# Design review: a minibinder for a fungal 3-oxoacyl-[acyl-carrier protein] reductase

A tryptophan near the end of the target's chain is the landmark of this site, where aromatic and aliphatic side chains mix with polar loops. The target is 3-oxoacyl-[acyl-carrier protein] reductase from Dothideomycetes, and the binder is a three-helix protein of 72 residues. All structures and binding effects here are computed, and only experiments could confirm them.

Target sequence: MDIIPSSRLTSLTKGDATKGASEPLTDTANHYSMKDKVIAVTGGAQGIGLATVKLLLARGAKVSVGDLDDEALDAARKELESSADKDKIRVQKLNVASKDDVEDWIRETVKWGGSLNGAANVAGINGPDAGKVTLAQTSDEHWNAVVSVNLMGMFYCVRAELNNMQGAGSIVCTTSVQGLIGFPMTAAYSITKHGIVGMVKAAAKEVGEKGIRVNAIAPGAIDTQMVSEKDRDNIQTPIKRLGKPEECAHLIAFLLSDEASFITGATYAIDGGWAC

Starting binder: SLQERLVALIDELGIDTSDSVFFFFLHQGFEAVRRRFGDGGFDADSTEEEKEEIIEIFRESLEEFKRIRARR

Modelled complex:
């Protein structure tokens, strides 16, 4: 892979946003660009999702933003439109626990963008009794709430995305360090996050021949607040701070990009060393 | 029970259990208890003194969570 003239680099990447998601990278000049890729993002109005939307827009993507929270979604739309081309942004209220909402959202995304080239499935909840009940004490209400959003919702999204990618593509699912390990008092959450890891592995093996990659990230404790030097003594991970949503966004964007062309079925911890 | 006391502590501190980092600080508490008392830290046979110490371990972790959030 020696030096290639810049005119040929431009022609190799400019006219085919859906090609090459799983093919070896042959061009170094354009591998950071997400230009004209149509990306669907759930949970996109806040946290990791919003940071991901911002990064993808900065890299030239068209981004369809789904979130359940109307106030967060309206605030995000205003912020995003102030700094990015309005033609590159679409927002829609989305309940991932609703099969019909998800199918409509993906259909509307394809209609708007002309294709679907990738997705970041970030939406999730801790549950109404998070941290307060053992597995044996978990109510059906808590169980059903967590499963319906984190597991069924992820399934609906991944299924709709796979059914609407007509060529190469990349799907990133947000699991958790609790998709890798378990802890007391968070069983329903951990079960759903482990289920996402299984979903990613199965889907990757089914769709790899189509040029579609499917991966997960497993965040640890991610926050937007600065951590003072004094607070570091109370954070017991090797990297003694909370992670930032932007750090997760960079990993998601990498996995969505052509730079990750040989990566599929994998789960990547981004947790400051918590789970290892 | 220790569990009832932990739940009461979470409620007392006004912890937003939907928060993205809540589980991290909760689990840091569990790890600290395990290191000090071994795997039986939530044993029904714990003395009242041990139960008080265990709850204080969780209080320290959850109050750190609150301090981090209060700096917004």
């Amino acid at each position: 892979m020696d030096i290639i003239p810049s005119s040929r680099l431009t022609s190799l990447t400019k006219g085919d946003a859906t090609k090459g998601a799983s093919e070896p990278l042959t061009d170094t000049a354009n591998h950071y660009s997400m230009k004209d890729k149509v990306i669907a993002v759930t949970g996109g109005a806040q946290g990791i999702g919003l940071a991901t939307v911002k990064l993808l827009l900065a890299r030239g993507a068209k981004v369809s933003v789904g979130d359940l929270d109307d106030e967060a979604l309206d605030a995000a739309r205003k912020e995003l439109e102030s700094s990015a081309d309005k033609d590159k942004i679409r927002v829609q209220k989305l309940n991932v626990a609703s099969k019909d909402d998800v199918e409509d959202w993906i259909r509307e995304t394809v209609k708007w963008g002309g294709s679907l080239n990738g997705a970041a499935n970030v939406a999730g909840i801790n549950g109404p009794d998070a941290g307060k009940v053992t597995l044996a004490q978990t109510s059906d209400e808590h169980w059903n709430a967590v499963v319906s959003v984190n597991l069924m919702g992820m399934f609906y999204c991944v299924r709709a995305e796979l059914n609407n990618m007509q060529g190469a593509g990349s799907i990133v699912c947000t699991t958790s360090v609790q998709g890798l390990i378990g802890f007391p008092m968070t069983a329903a959450y951990s079960i759903t996050k482990h289920g996402i890891v299984g979903m990613v592995k199965a889907a990757a093996k089914e769709v790899g021949e189509k040029g579609i990659r499917v991966n997960a990230i497993a965040p640890g404790a991610i926050d937007t607040q600065m951590v003072s030097e004094k607070d570091r003594d109370n954070i017991q991970t090797p990297i003694k701070r909370l992670g930032k949503p932007e750090e997760c966004a960079h990993l998601i964007a990498f996995l969505l990009s052509d730079e990750a062309s040989f990566i599929t079925g994998a789960t990547y911890a981004i947790d400051g060393g918590w789970a290892c | 029970s220790l569990q009832e006391r932990l739940v009461a502590l979470i409620d007392e501190l006004g912890i937003d259990t939907s928060d993205s980092v809540f589980f991290f600080f909760l689990h840091q508490g569990f790890e600290a208890v395990r290191r000090r008392f071994g795997d039986g830290g939530f044993d029904a046979d714990s003395t009242e003194e041990e139960k008080e110490e265990i709850i204080e371990i969780f209080r320290e972790s959850l109050e750190e969570f609150k301090r981090i959030r209060a700096r917004r």

Edits are always in the binder, and residues numbered above 100 belong to the target. Each variant is built from, and compared with, the best design so far.

## 1. Val7Met and Asp19Glu

With Val7Met and Asp19Glu, the variant ranks worse than the starting design, and both edits are dropped. Originally, Val7 in helix 1 rests against the target's Lys132, and the backbone of loop residue Asp19 hydrogen-bonds to Asn126. The edited binder cannot be placed reliably on the target, so its contacts offer no explanation.

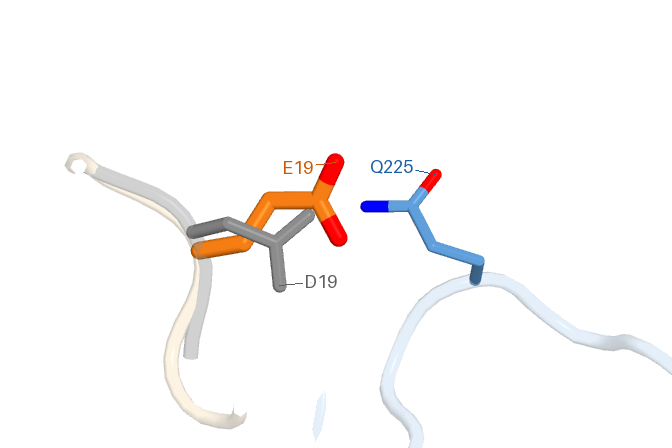
Asp19Glu is shown near the target's Gln225, with the old side chain gray, the new one orange and the target blue. Here and below, any dashes link polar atoms that lie close in one sampled model; the text goes by what most predictions agree on, which may be fewer bonds.

## 2. Gln3Asn and Leu26Lys

Gln3Asn and Leu26Lys are predicted to weaken binding, so the starting design stays. Gln3 in helix 1 hydrogen-bonds to Gln137 and the Lys132 backbone and touches Met185, while Leu26 in helix 2 lies against Gly131. A shorter amide may fall short of those partners, and lysine may dislike close packing, but the modelled complex is too uncertain to tell.

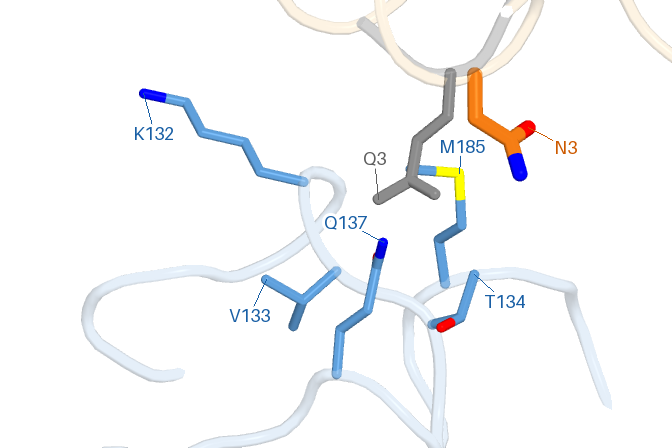
Gln3Asn is shown with target residues including Lys132, Gln137 and Met185.

## 3. Ser18Glu and Glu64Leu

Ser18Glu with Glu64Leu ranks better, and both edits are carried forward. In the binder's loop, Ser18 only grazes Asn126, whereas Glu18 lies against Asn126 and Gly127 and hydrogen-bonds to their backbone.

In helix 3, Glu64 hydrogen-bonds to Asn234 but puts a negative charge close to Asp231. Leucine gives up that bond and packs against both residues. Relief of repulsion and a better-attached loop are both plausible causes, and this variant cannot separate them.

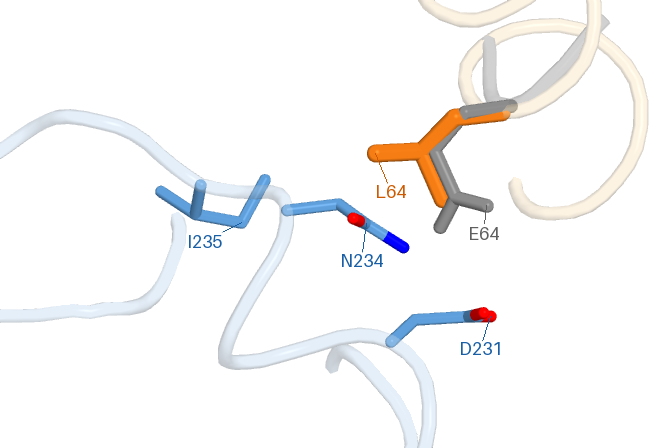
Glu64Leu is shown beside the target's Asp231, Asn234 and Ile235.

## 4. Val7Tyr and His27Leu

The variant carrying Val7Tyr and His27Leu ranks worse and is set aside. Tyr7 still touches Lys132. In helix 2, Leu27 keeps histidine's contacts with Phe183 and Trp274 and adds Gln178, while the binder's Glu31 gains a hydrogen bond to Trp274. These contacts do not explain the decline, although a flat ring might suit the aromatic neighbours better than leucine does.

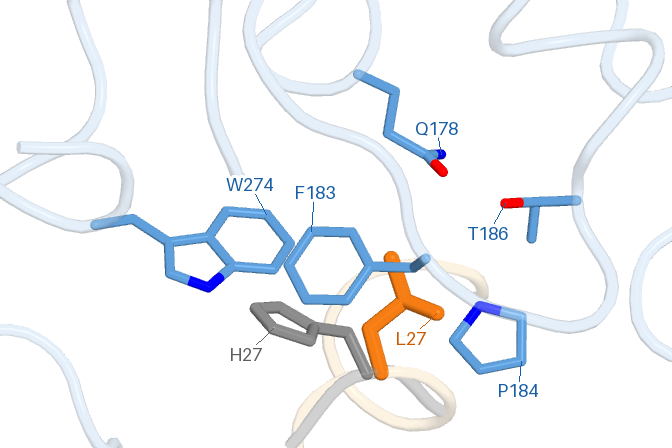
His27Leu is shown among target residues including Gln178, Phe183 and Trp274.

## 5. Phe23Gly and Phe25Trp

Phe23Gly and Phe25Trp, both in helix 2, are predicted to weaken binding, and neither is kept. Phe23 fits among Asn126, Ala130, Thr186 and Tyr189, and glycine has no side chain to fill that space. Trp25 meets Ile235 and Leu242 just as phenylalanine does. Elsewhere, the binder's Leu26 loses Gly131 and its Ile68 loses Leu242. The missing ring at position 23 is the likelier cause, though the bulkier tryptophan may contribute.

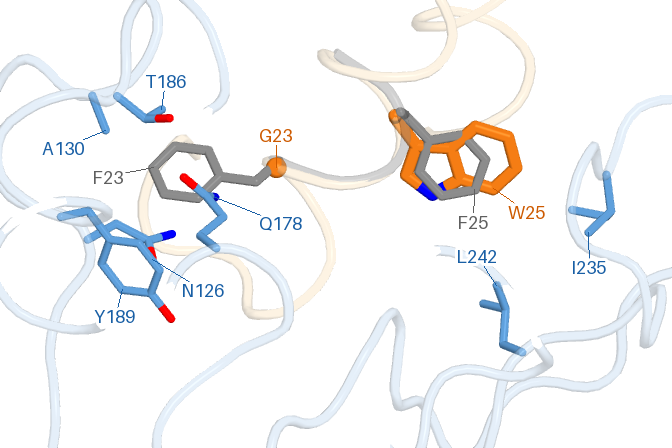
Phe23Gly and Phe25Trp are shown with target residues including Asn126, Tyr189, Ile235 and Leu242.

## 6. Gln3Arg and Val7Glu

Combining Gln3Arg and Val7Glu gives a variant that ranks worse, leaving the best design so far unchanged. Arg3 retains glutamine's hydrogen-bond partners and its contact with Met185. Glu7 touches Lys132 but forms no modelled salt bridge, despite their opposite charges. With so little changed in the contacts, the cause is unclear.

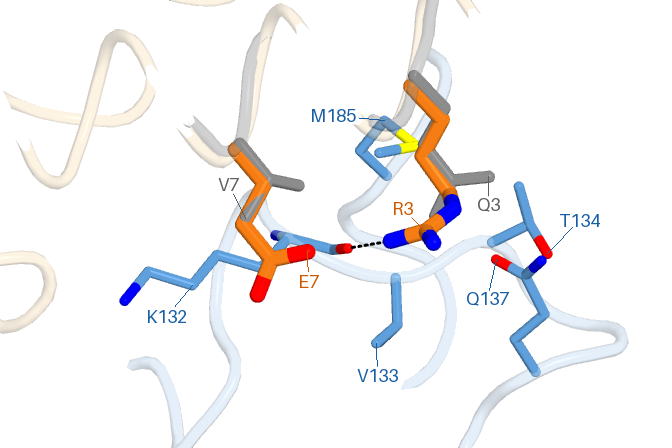
Gln3Arg and Val7Glu are shown with target residues including Lys132, Gln137 and Met185.

## 7. Phe24Gly and Arg71Lys

Phe24Gly with Arg71Lys ranks far worse, and the pair is discarded. Phe24 in helix 2 nestles among Ala221, Ile235, Thr237, Leu242 and Trp274, while glycine merely brushes Trp274. In helix 3, Lys71 trades arginine's salt bridge with Asp231 and hydrogen bond to Ser228 for packing and a backbone hydrogen bond with Gln225. Emptying a largely hydrophobic pocket is probably costly, but the lost salt bridge may share the blame.

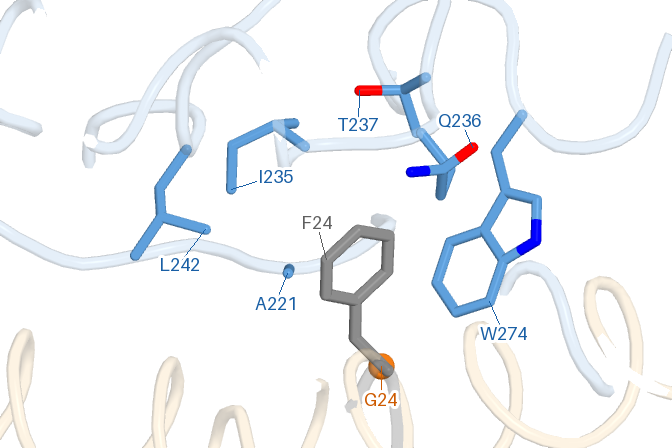
Phe24Gly is shown among target residues including Ala221, Ile235, Leu242 and Trp274.

## 8. Thr17Pro and Gly41Phe

The loop edits Thr17Pro and Gly41Phe are predicted to strengthen binding, and both join the best design so far. Pro17 keeps the backbone hydrogen bond to Asn126 but loses threonine's contact with Ala130. Position 41 has no lasting contact with the target before or after.

Nearby, the binder's Glu18 shifts its packing from Gly127 to Ile125, Phe22 gains Ala130 and Phe42 gains Pro184. Farther off, Arg71 loses its bond to Ser228. Either edit may restrict its loop and so position neighbouring residues.

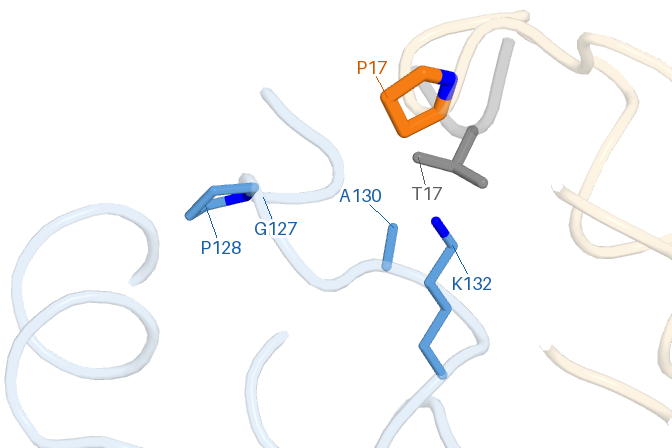
Thr17Pro is shown beside the target's Gly127, Pro128, Ala130 and Lys132.

## 9. Phe30Met and Leu64Phe

After Phe30Met and Leu64Phe, the design ranks worse, so both are reversed. Met30 in helix 2 still meets Pro184 and Met185, and Phe64 adds Ile235 to leucine's partners. However, the binder's Phe42 loses Pro184, and its Arg71 comes close to the like-charged Lys230. These indirect changes may outweigh the extra packing.

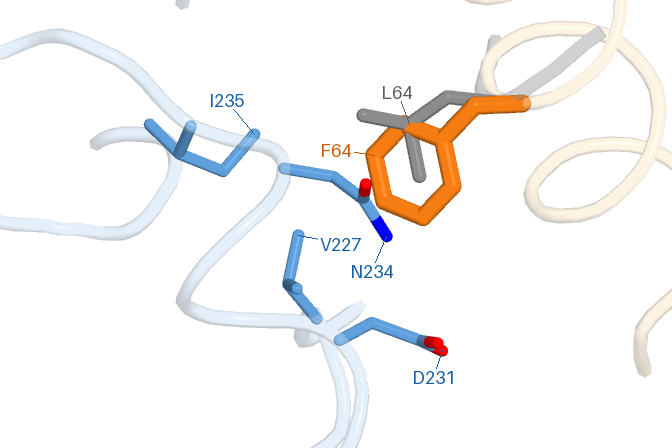
Leu64Phe is shown with the target's Val227, Asp231, Asn234 and Ile235.

## 10. Glu52Arg and Phe65Leu

Glu52Arg with Phe65Leu ranks better and becomes the best design so far. Both positions lie in helix 3, and neither consistently touches the target in either form. New hydrogen bonds appear elsewhere, from the binder's Ser20 to Asp223, and from Arg69 and the Ile68 backbone to Gln225. The edits may alter how helix 3 settles against the rest of the binder, bringing its end into a better position.

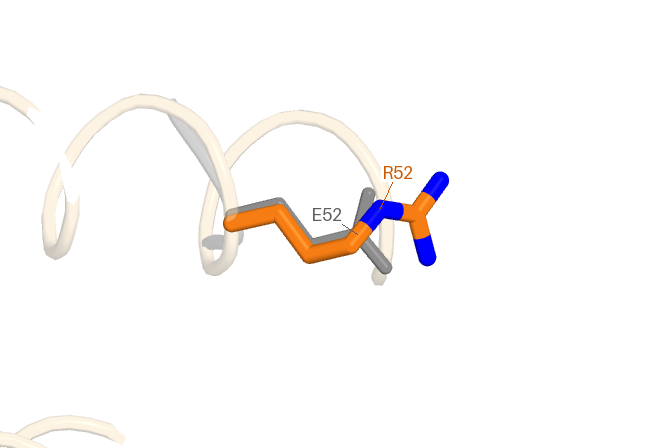
Glu52Arg is shown with no target residue close enough to draw.

## 11. Ile10Pro and Phe23Met

Together, Ile10Pro and Phe23Met are predicted to weaken binding greatly and are rejected. Pro10 loses isoleucine's contact with Lys132, while the binder's Gln3 loses both Met185 and its bond to the Lys132 backbone. Proline lacks the backbone hydrogen that a helix needs, so helix 1 may be distorted. Met23 retains Asn126, Thr186 and Tyr189 but loses Ala130, and its flexible chain may fill the space less well than a ring.

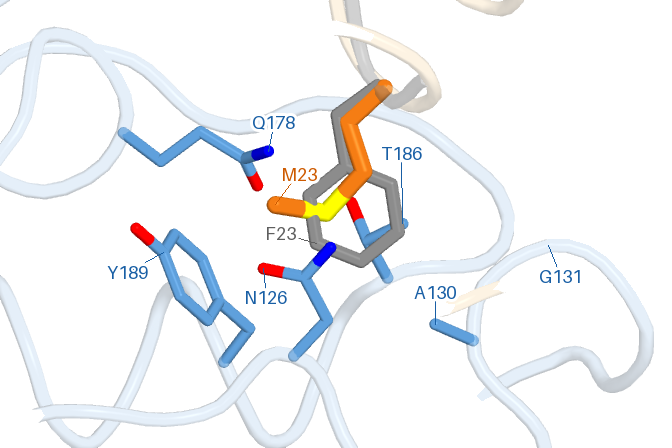
Phe23Met is shown among target residues including Asn126, Ala130, Thr186 and Tyr189.

## 12. Glu18Ser and Phe30Trp

The variant with Glu18Ser and Phe30Trp ranks worse and is not adopted. Restoring serine removes the hydrogen bonds to the Asn126 and Gly127 backbone and the packing against Ile125, leaving only a glancing contact with Asn126. Trp30 keeps Pro184 and Met185. This agrees with variant 3 in suggesting that glutamate's reach matters, although neither variant changes position 18 alone.

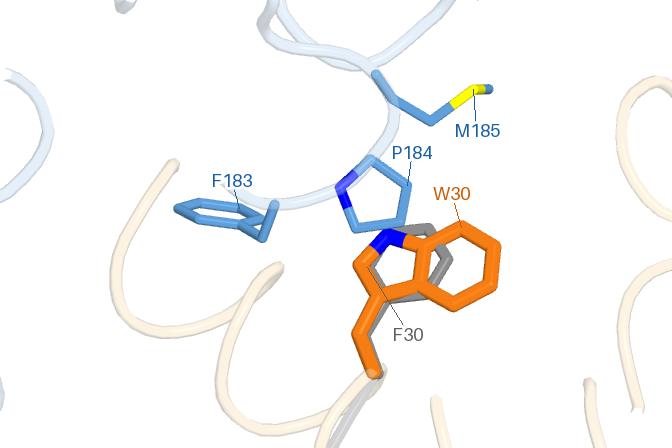
Phe30Trp is shown beside the target's Phe183, Pro184 and Met185.

## 13. Phe24Tyr and Phe42Asp

With Phe24Tyr and Phe42Asp, predicted binding weakens, so both phenylalanines stay. Tyr24 gains a hydrogen bond to the Gln236 backbone but loses Leu242. In the binder's loop, Phe42 covers Thr134, Pro184 and Met185, whereas Asp42 makes no stable contact. A small charged group seems poorly suited to that mostly nonpolar patch, though either edit could be responsible.

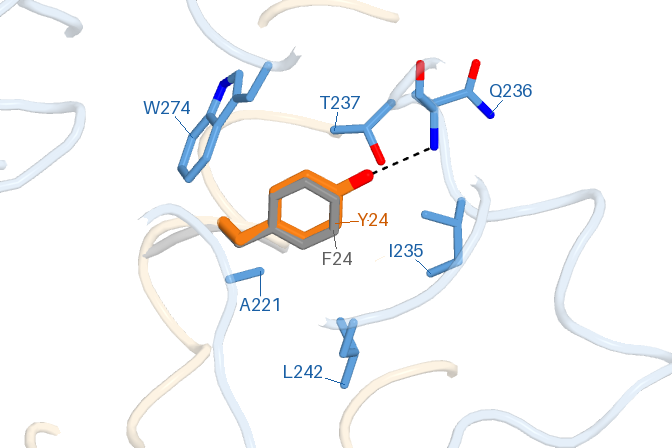
Phe24Tyr is shown among target residues including Ile235, Gln236, Leu242 and Trp274.

## 14. Val21Gln and Phe24Tyr

Val21Gln paired with Phe24Tyr ranks far worse, and neither edit is retained. Loop residue Val21 touches Ala221; glutamine also reaches Ile222 and Asp223 and hydrogen-bonds to the Ile222 backbone. The binder's Ser20 loses its own bond to that backbone, so the new bond may simply displace an old one. Tyr24 again exchanges Leu242 for a bond to Gln236, and now Phe25 loses Leu242 too. The added polar contacts apparently fail to repay the lost hydrophobic packing.

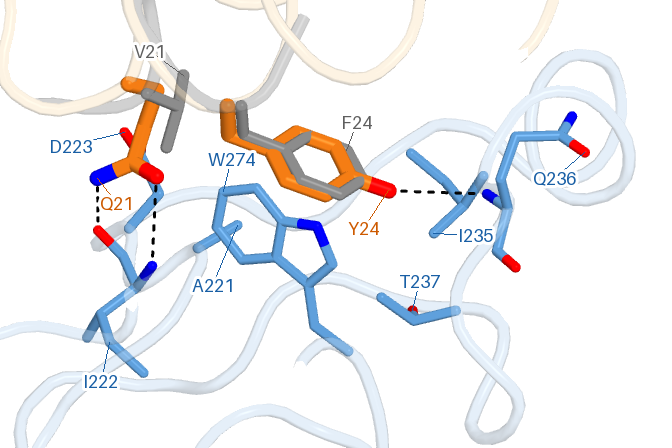
Phe24Tyr and Val21Gln are shown with target residues including Ala221, Ile222, Asp223, Gln236 and Trp274.

## The resulting design and what the target favors

Variant 10 is the best overall and ranks far better than the start, with a confidently predicted interface. It carries Thr17Pro, Ser18Glu, Gly41Phe, Glu52Arg, Glu64Leu and Phe65Leu.

Final binder: SLQERLVALIDELGIDPEDSVFFFFLHQGFEAVRRRFGDGFFDADSTEEEKREIIEIFRESLELLKRIRARR

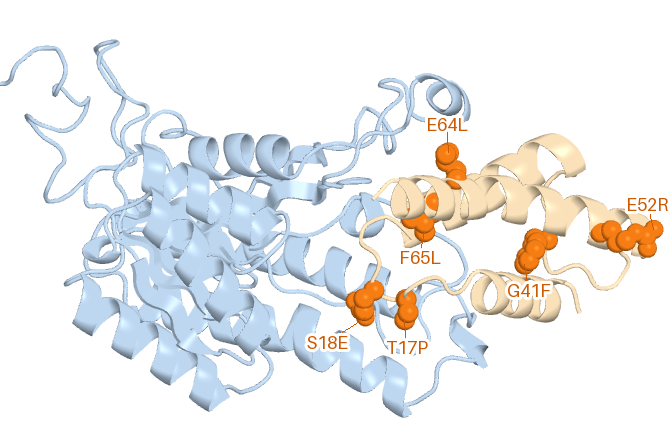
The final complex is shown with the target pale blue, the binder pale orange and side chains that differ from the start as orange spheres.

Because the edits come in pairs, preferences at single positions are inferences. The predictions favor an aromatic centre on helix 2, with Phe23 against the target's Tyr189, Phe24 between Trp274 and Leu242, and His27 beside Phe183. Phe30 and Phe42 extend this nonpolar cover over Pro184 and Met185.

Around that centre, they favor Pro17 and a long polar Glu18 at the Asn126 loop, Ser20 bonded to the Ile222 backbone, and an intact helix 1 holding Gln3, Val7, Ile10 and Asp11 against Lys132. Leucine suits position 64, while Arg67 and Arg69 pair with the target's Asp231 and Asp223.

The predictions argue against shrinking Phe23 or Phe24, adding polarity at positions 21, 24 or 42, putting proline in helix 1, and placing a negative charge beside the target's Asp231.